The starting design was a nanobody (VHH) that the modelling could not place with confidence anywhere on its target, a response regulatory domain-containing protein from unclassified Gemmatimonadota. Structures and binding effects alike were computed, and none was measured.

Target sequence: MGKRVLLVTADLLFRSKLAAVVAAAGGEVTRDEATCDLAVLELPGPAADRVGELVRRRVPVLAFGSHVRPEALRAAREAGATAVPNSQVETRLRELLNG

Starting nanobody: QVQLVESGGGLVQPGGSLRLSCVDSRSIFSLNVVNWYRQAPGKERELVAALMIGGAAHYADSVKGRFTISRDNAKNTVYLQMRDLKPEDTAVYYCNLRVLSSRLPDPWGQGTQVTVSS

Predicted complex (target, then binder):
Amino acid sequence: MGKRVLLVTADLLFRSKLAAVVAAAGGEVTRDEATCDLAVLELPGPAADRVGELVRRRVPVLAFGSHVRPEALRAAREAGATAVPNSQVETRLRELLNG
Amino acid sequence: QVQLVESGGGLVQPGGSLRLSCVDSRSIFSLNVVNWYRQAPGKERELVAALMIGGAAHYADSVKGRFTISRDNAKNTVYLQMRDLKPEDTAVYYCNLRVLSSRLPDPWGQGTQVTVSS
């Protein structure tokens, strides 16, 4: 069965693009943090506080955010996530799910 | 299909060191979570170390401070550096990938024996 991806973003364009990547890879988007195989989180945002817990549970985290706010990206990396600029998140997600 | 090959096991005295290697024929370590497990006689398989796609490492409490997991992408190899080995570390050690692609089953190696005895 396909992978379950927690997708947390307030941006409708990112939500649409990233959901399409998940569907194309045979996965599904979920709202259930407890059973996801991968979490994709927009920074800054309410999900930023969840990175540490997800990583402790050995859930891979792909975080994304503006390159002009490098502190949020750095904090997510220090918490154990892969963090990329907004322009790279679609490509990176495709790599992870197809790779 | 993905094939994982472990090596580096052997017989060592207490306090000694070994470095286990896990080689991936398909070059997918950087895209997946890599785990080392071990199974001692009469015990269930337990997670020893994990390397997340972002580079964070996790360790079982029993090996923390003594074992280090690392990755060399140029060689398609993940290592488990074991130092200050104890008799309770005796086990068969396995590497494993948790694959994010739905098209691939989670691959395991065949295991490498580590024996720590005086």

Residues are numbered sequentially along each chain, without an antibody numbering scheme. All substitutions were in the nanobody, and the starting design served as the initial lead.

Variant 1, M52L/A56R/V99T/S102V, was a poorer predicted binder than the starting design. It put leucine and a charged arginine into CDR2, and two β-branched residues into CDR3. Neither design had a dependable placement, so contacts could not explain the drop.

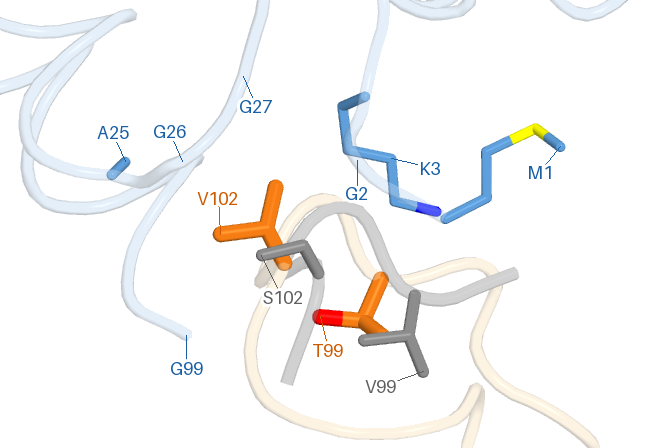
S102V and V99T with target K3, A25 and G99, with old side chains in gray, new ones in orange and target residues in blue. These views use one predicted model apiece and draw its polar contacts as dashes; a bond that most other predictions lack is treated as absent in the text.

Variant 2, M52L/H58Y/V99T/S102I, came out behind in the prediction. It added a tyrosine to CDR2 and a greasy isoleucine to CDR3, but the binding mode remained unresolved.

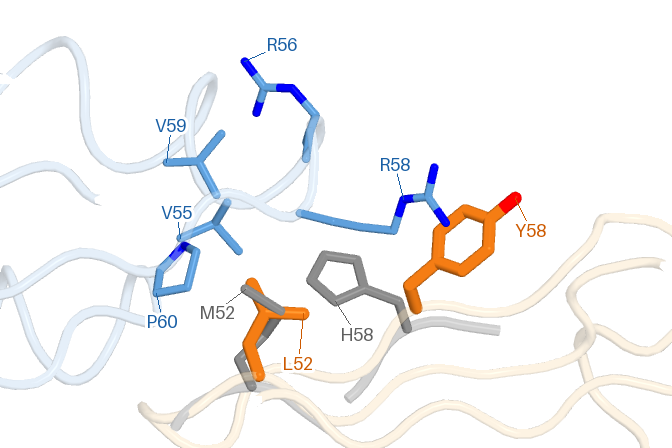
H58Y and M52L with target V55, R56, R58 and P60.

Variant 3, M52E/V99L/L100I, scored below the starting design. An acid in CDR2 and two reshaped aliphatic side chains in CDR3 produced no reliable interface.

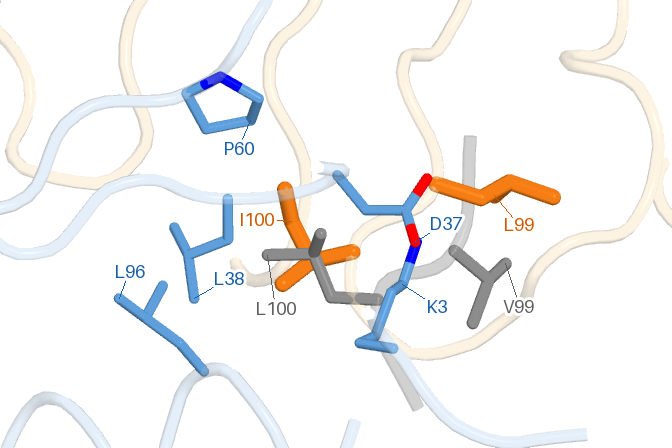
L100I and V99L with target K3, L38, P60 and L96.

With L31V/A56H/V99E, variant 4 fell behind in the prediction. It shortened a CDR1 side chain, put histidine in CDR2 and gave CDR3 a negative charge, again leaving no trustworthy contacts to interpret.

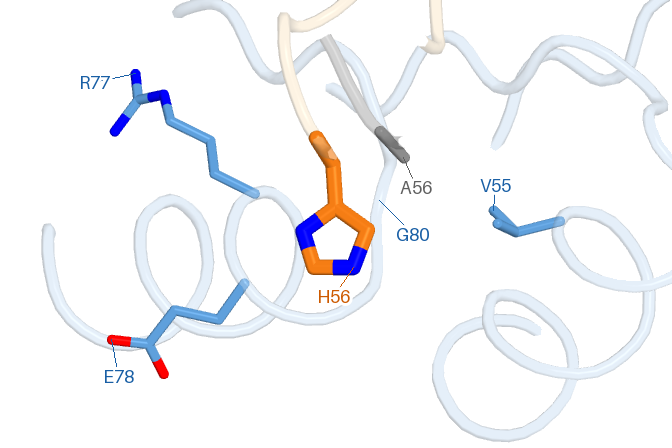
A56H with target V55, R77, E78 and G80.

Variant 5, R98F/V99Y/S101D/S102G, was a poorer predicted binder. CDR3 lost a positive charge and gained two aromatic rings, an acid and a flexible glycine, yet the nanobody still had no settled site.

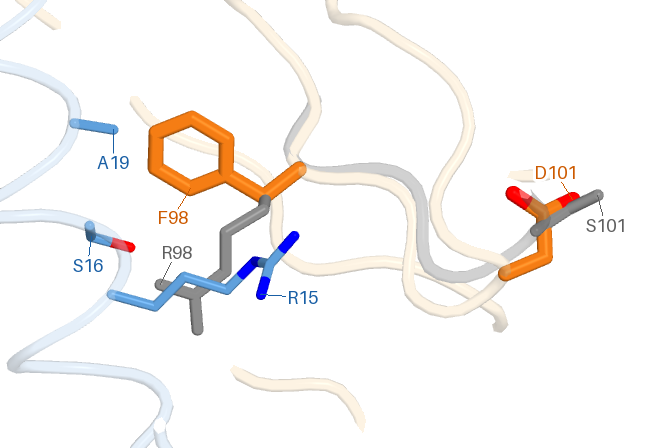
R98F and S101D with target R15, S16 and A19, the old binder laid onto the new pose.

Variant 6, A50E/H58N/S102I, came out about level in the prediction. Two polar substitutions in CDR2 and a hydrophobic one in CDR3 left its placement uncertain, and the starting design remained the current lead.

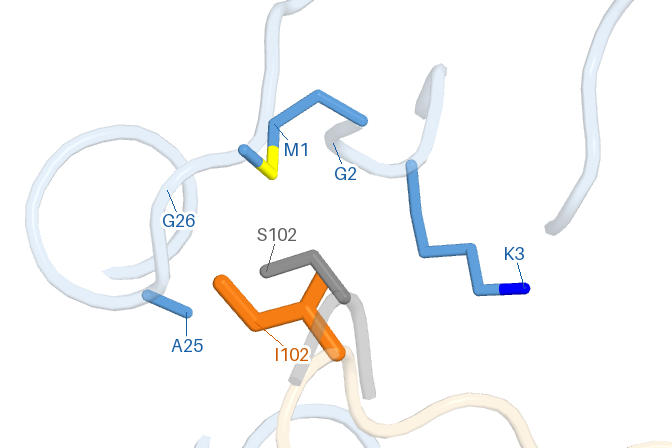
S102I with target K3, A25 and G26.

Variant 7, I53Q/H58M/R103K, was a better predicted binder and became the current lead. The model now showed a defined interface. In CDR2, Q53 lay against target P60 and hydrogen-bonded to target T82 and the backbone of target V61, while M58 rested on target R56 and R58. K103 in CDR3 found no consistent partner. A glutamine amide can pair with the exposed edge of a strand, and methionine can lie along the carbon stems of arginines, so CDR2 was the plausible source of the gain, though no substitution was isolated.

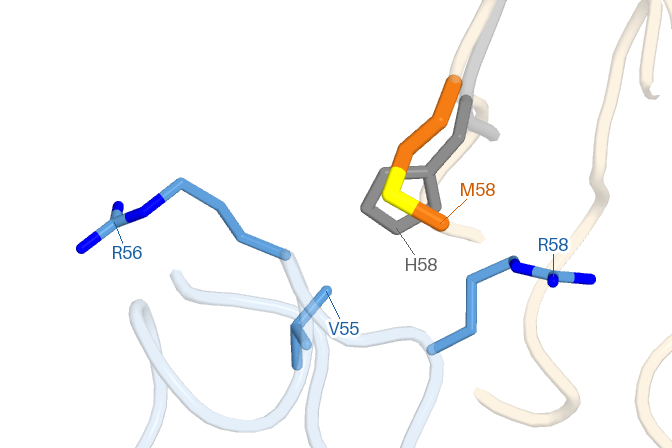
H58M with target V55, R56 and R58.

Variant 8, N35Q/M52S/L100M/S102L, came out far ahead in the prediction and took over as the current lead. The longer Q35 in CDR1 kept the hydrogen bond to target R58 and also leaned against that residue. In CDR2, M52 had touched target R58 and V59, whereas the small S52 sat against target G80 and hydrogen-bonded to its backbone. In CDR3, M100 covered the same hydrophobic patch as the leucine had, target L38, P60 and L96. L102 gave up the serine's bond to the target A25 backbone, but nestled among target K3, A25 and L97 and made a backbone hydrogen bond with L97.

Unchanged binder residues also gained contacts: V33 met target R58, G54 paired backbones with target G80, and R98 bonded to the backbone of target R57. Binder M58 lost target R58, and binder S101 lost target N98. A closer seating of both loops probably lay behind the gain, but the four contributions could not be separated.

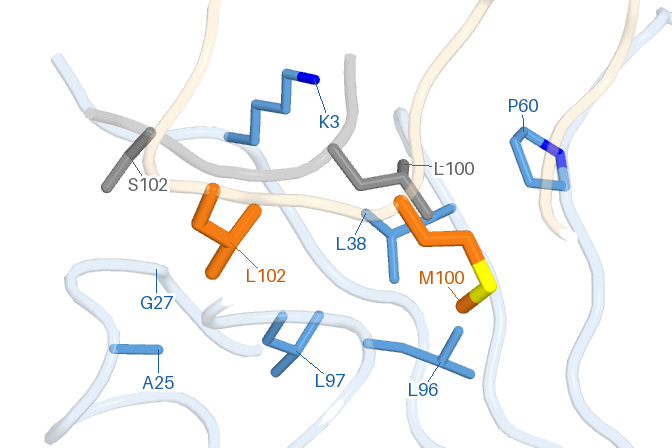
L100M and S102L with target K3, A25, L38, P60, L96 and L97.

Variant 9, S52L/G54M/S101Q/L104F, scored far below the current lead and could no longer be placed reliably. Binder S52 and G54 had held the backbone of target G80, and S101 had hydrogen-bonded to target K3 and the backbones of target L96 and G99. L104 had only grazed the target. Enlarging three small residues at close polar contacts may have crowded the interface.

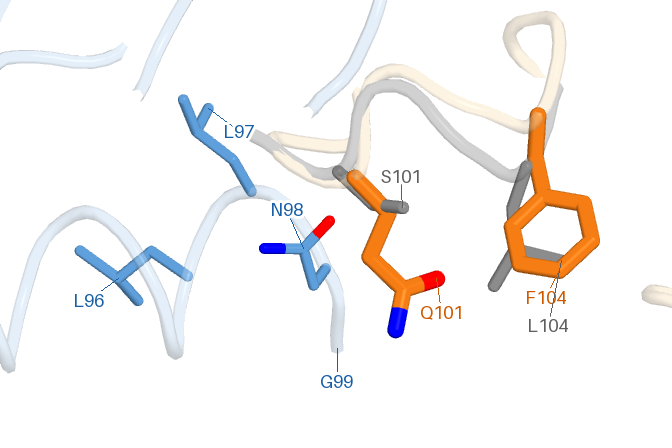
S101Q and L104F with target L96, L97, N98 and G99.

Variant 10, A56F/L104I, came out ahead in the prediction, and both substitutions were carried into the current lead. A56 in CDR2 had only skimmed target V55, A79 and G80, whereas the phenylalanine ring made a real hydrophobic contact with V55. Nearby, binder M58 left target V55 and regained target R58. I104 in CDR3 stayed peripheral, brushing target M1 and K3. The ring seemed the likelier contributor, although it was not tested alone.

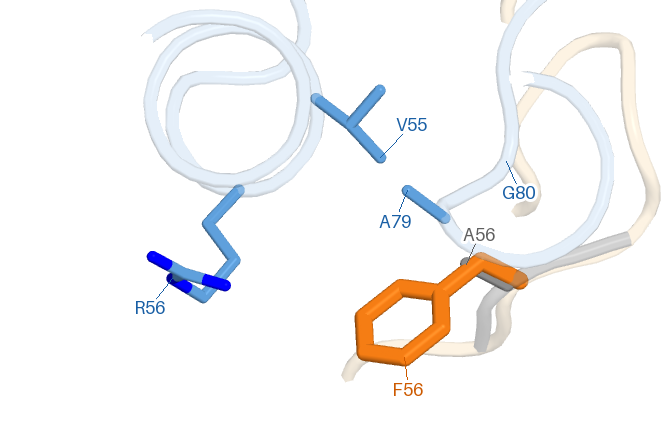
A56F with target V55, R56, A79 and G80.

Variant 11, L31K/F56L/R98A, was a far poorer predicted binder, with no dependable placement. It put a charge where binder L31 had touched target L96 and removed the ring from target V55. It also cut back binder R98, which had lain on target R58 and P60 and hydrogen-bonded to the backbones of target R57 and R58. Relieving the like-charge approach between the two arginines apparently did not make up for these losses.

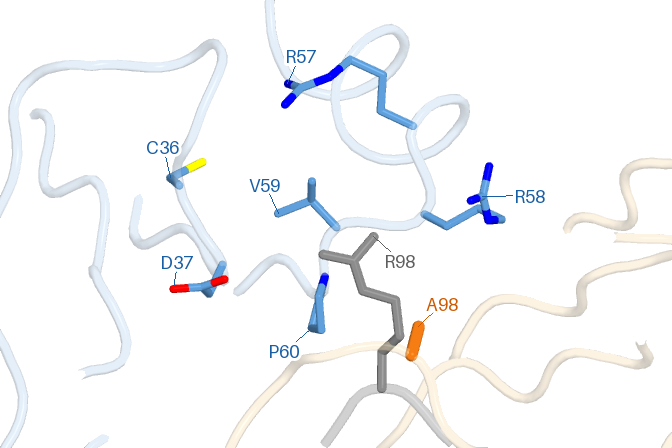
R98A with target R57, R58 and P60, the variant laid onto the earlier design's pose.

Variant 12, Q53I/M58Y/L102I, fell far behind in the prediction. I53 touched target P60 and T82 but could not supply the glutamine's hydrogen bond to the target V61 backbone. Y58 made no lasting contact where methionine had covered target R56 and R58. I102 kept target A25 and L97 but traded target K3 for G26 and G27. Binder R98 no longer approached the charge of target R58, so the lost CDR2 contacts seemed the likelier cause.

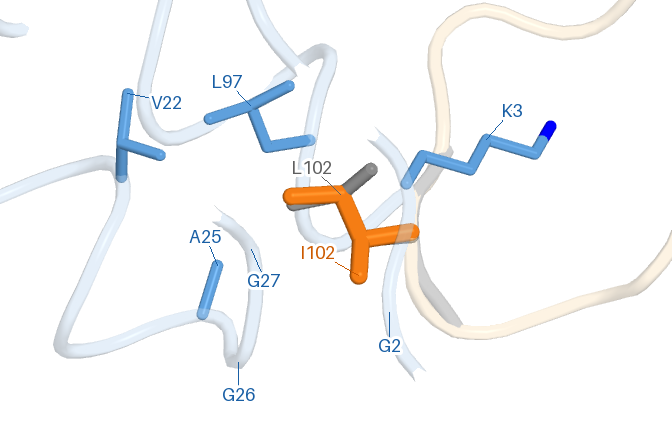
L102I with target K3, A25, G26, G27 and L97.

With G54N/I104E, variant 13 scored far below the current lead. N54 kept the backbone pairing with target G80, lay against target R77 and G80, and added a hydrogen bond to the R77 backbone. E104 only brushed target K3, forming no salt bridge, and the like-charge approach of binder R98 again disappeared. These contacts did not explain the drop. Glycine may have allowed a loop shape that other residues adopt less easily.

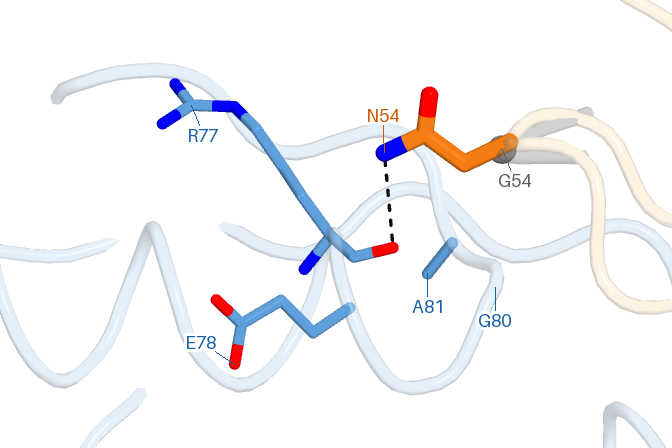
G54N with target R77 and G80.

Variant 14, S52R/G54S, was a much poorer predicted binder. R52 kept the serine's contacts with target G80, reached target V55 and bonded to the target V59 backbone. S54 touched target G80 and bonded to the target R77 backbone, but the glycine's backbone pairing with G80 was gone. That loss, or a bulky cation on an arginine-rich surface, may have outweighed the added contacts.

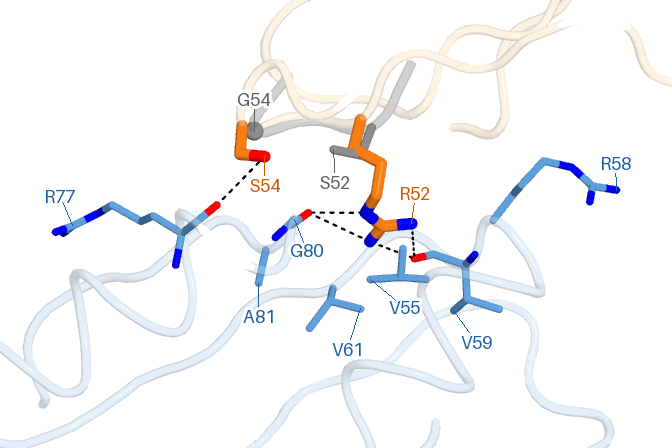
S52R and G54S with target V55, V59, R77 and G80.

Variant 15, V33F/G54S/P105L, came out far behind in the prediction, and its binding mode was unresolved. In the current lead, V33 of CDR1 fitted against target R58 and P60, and P105 of CDR3 touched target M1. A ring at binder position 33 may have been too large, but the glycine had also been replaced again.

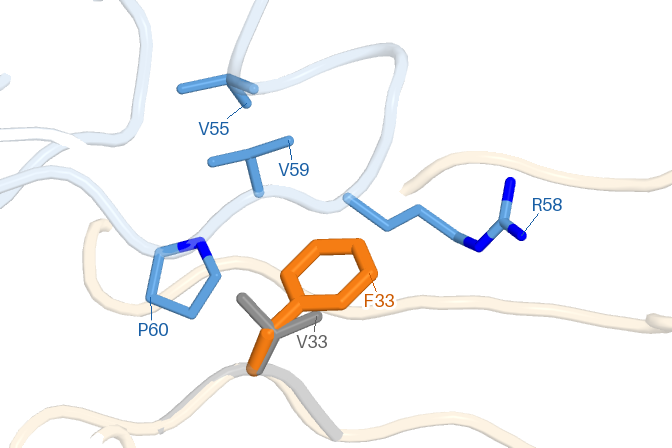
V33F with target R58 and P60, the variant laid onto the earlier design's pose.

Variant 16, Q35E/Q53Y/S101L, scored far below the current lead and lacked a reliable placement. Glutamate might have paired with target R58, as binder Q35 had done, but no such contact could be established. Tyrosine removed the amide that bonded to target V61, and leucine removed the hydroxyl beside the target's C-terminal G99. Any of the three could have been responsible.

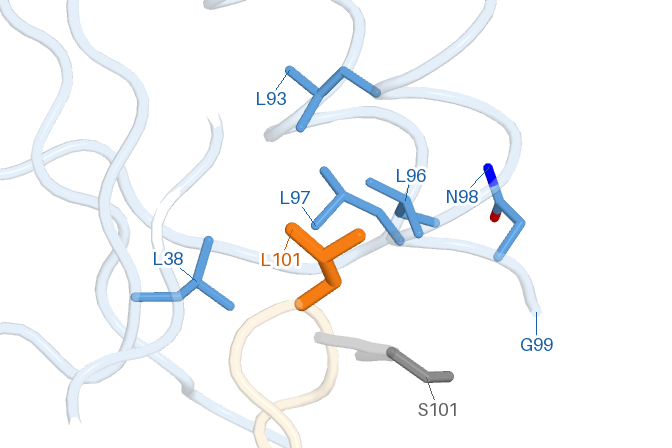
S101L with target L96, N98 and G99, the variant laid onto the earlier design's pose.

Variant 17, V33W/Q53R/I104F, was a far poorer predicted binder, again without a settled position. Binder V33 and Q53 had both lain against target P60, so enlarging them together plausibly overfilled that area. The replaced I104 had made only glancing contacts.

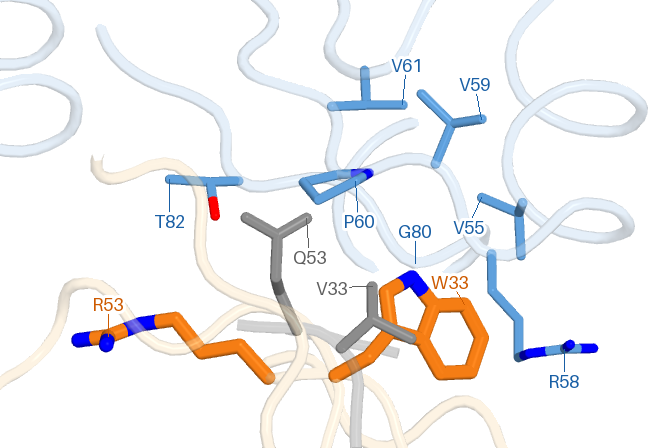
Q53R and V33W with target R58, P60 and V61.

Variant 18, S52T/F56V/P105S, came out behind in the prediction. T52 preserved the serine's contacts with target G80. The shorter V56 touched target A79 and G80 instead of V55, which binder M58 picked up, and S105 lost the proline's contact with target M1. Giving up those two nonpolar contacts was the more likely cost.

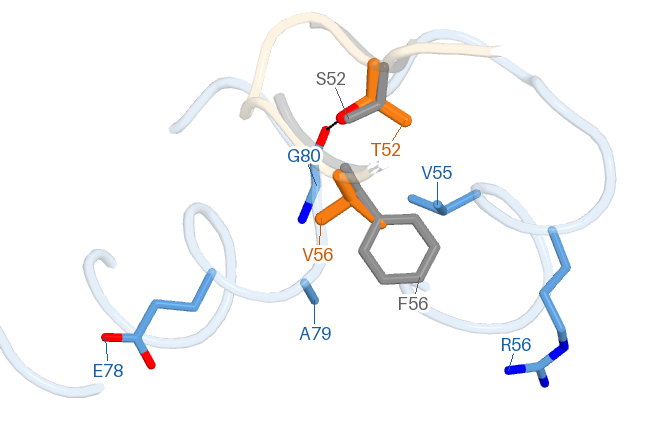
F56V and S52T with target V55, A79 and G80.

Variant 19, G54Y/F56L/R98K, scored far below the current lead. Y54 kept the backbone pairing with target G80 and lay on target R77 and G80. L56 only grazed target V55, A79 and G80, and binder M58 again picked up V55. K98 retained target R58 and P60 and avoided the like-charge approach, but lost the bond to the target R57 backbone. Lysine offers fewer hydrogen-bond donors than arginine, though the missing ring and glycine could have mattered as much.

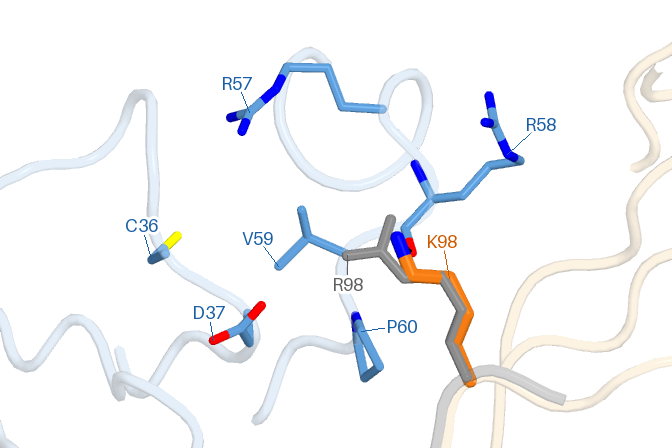
R98K with target R57, R58 and P60.

The best design overall was variant 10, which carried N35Q/M52S/I53Q/A56F/H58M/L100M/S102L/R103K/L104I. It was a far better predicted binder than the starting design and had a confidently modelled interface.

Final nanobody: QVQLVESGGGLVQPGGSLRLSCVDSRSIFSLNVVQWYRQAPGKERELVAALSQGGFAMYADSVKGRFTISRDNAKNTVYLQMRDLKPEDTAVYYCNLRVMSLKIPDPWGQGTQVTVSS

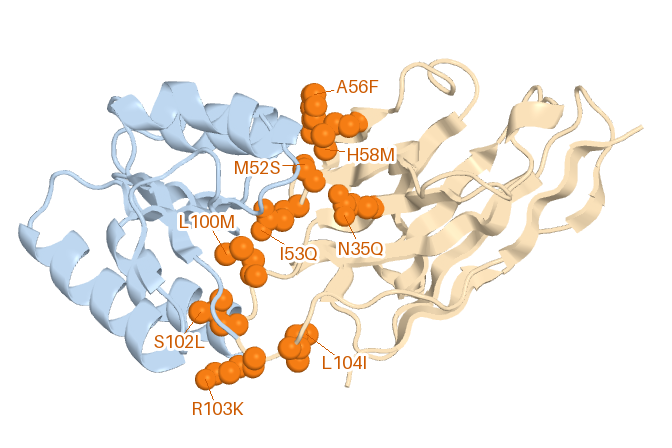
The final complex, with the target in pale blue, the binder in pale orange and side chains that differ from the start as orange spheres.

The predictions favored a binder that surrounded target R58 and P60 while bonding to the exposed backbone nearby. Binder V33, Q35, A50, M58, R98 and framework L47 all met target R58, with R98 also bonding to the backbone of that loop. CDR2 did best with a small hydroxyl residue at 52 and glycine at 54 against target G80, glutamine at 53 for the target V61 backbone, an aromatic ring at 56 over target V55, and flexible methionine at 58.

On the adjoining surface, the predictions favored hydrophobic side chains: binder L31 on target L96, M100 on target L38, P60 and L96, and L102 between target A25 and L97. A small S101 tied CDR3 to the target's C-terminus. In the final model, binder K103 bonded to the target A25 backbone, P105 touched target M1 and D106 formed a salt bridge with target K3.

The changes to avoid, all inferred from combined substitutions, were bulk at binder positions 33, 52 and 101, replacement of Q53, G54 or R98, and a smaller side chain at 56. Every variant that replaced G54 fell far behind in the prediction, even when the new side chain added contacts.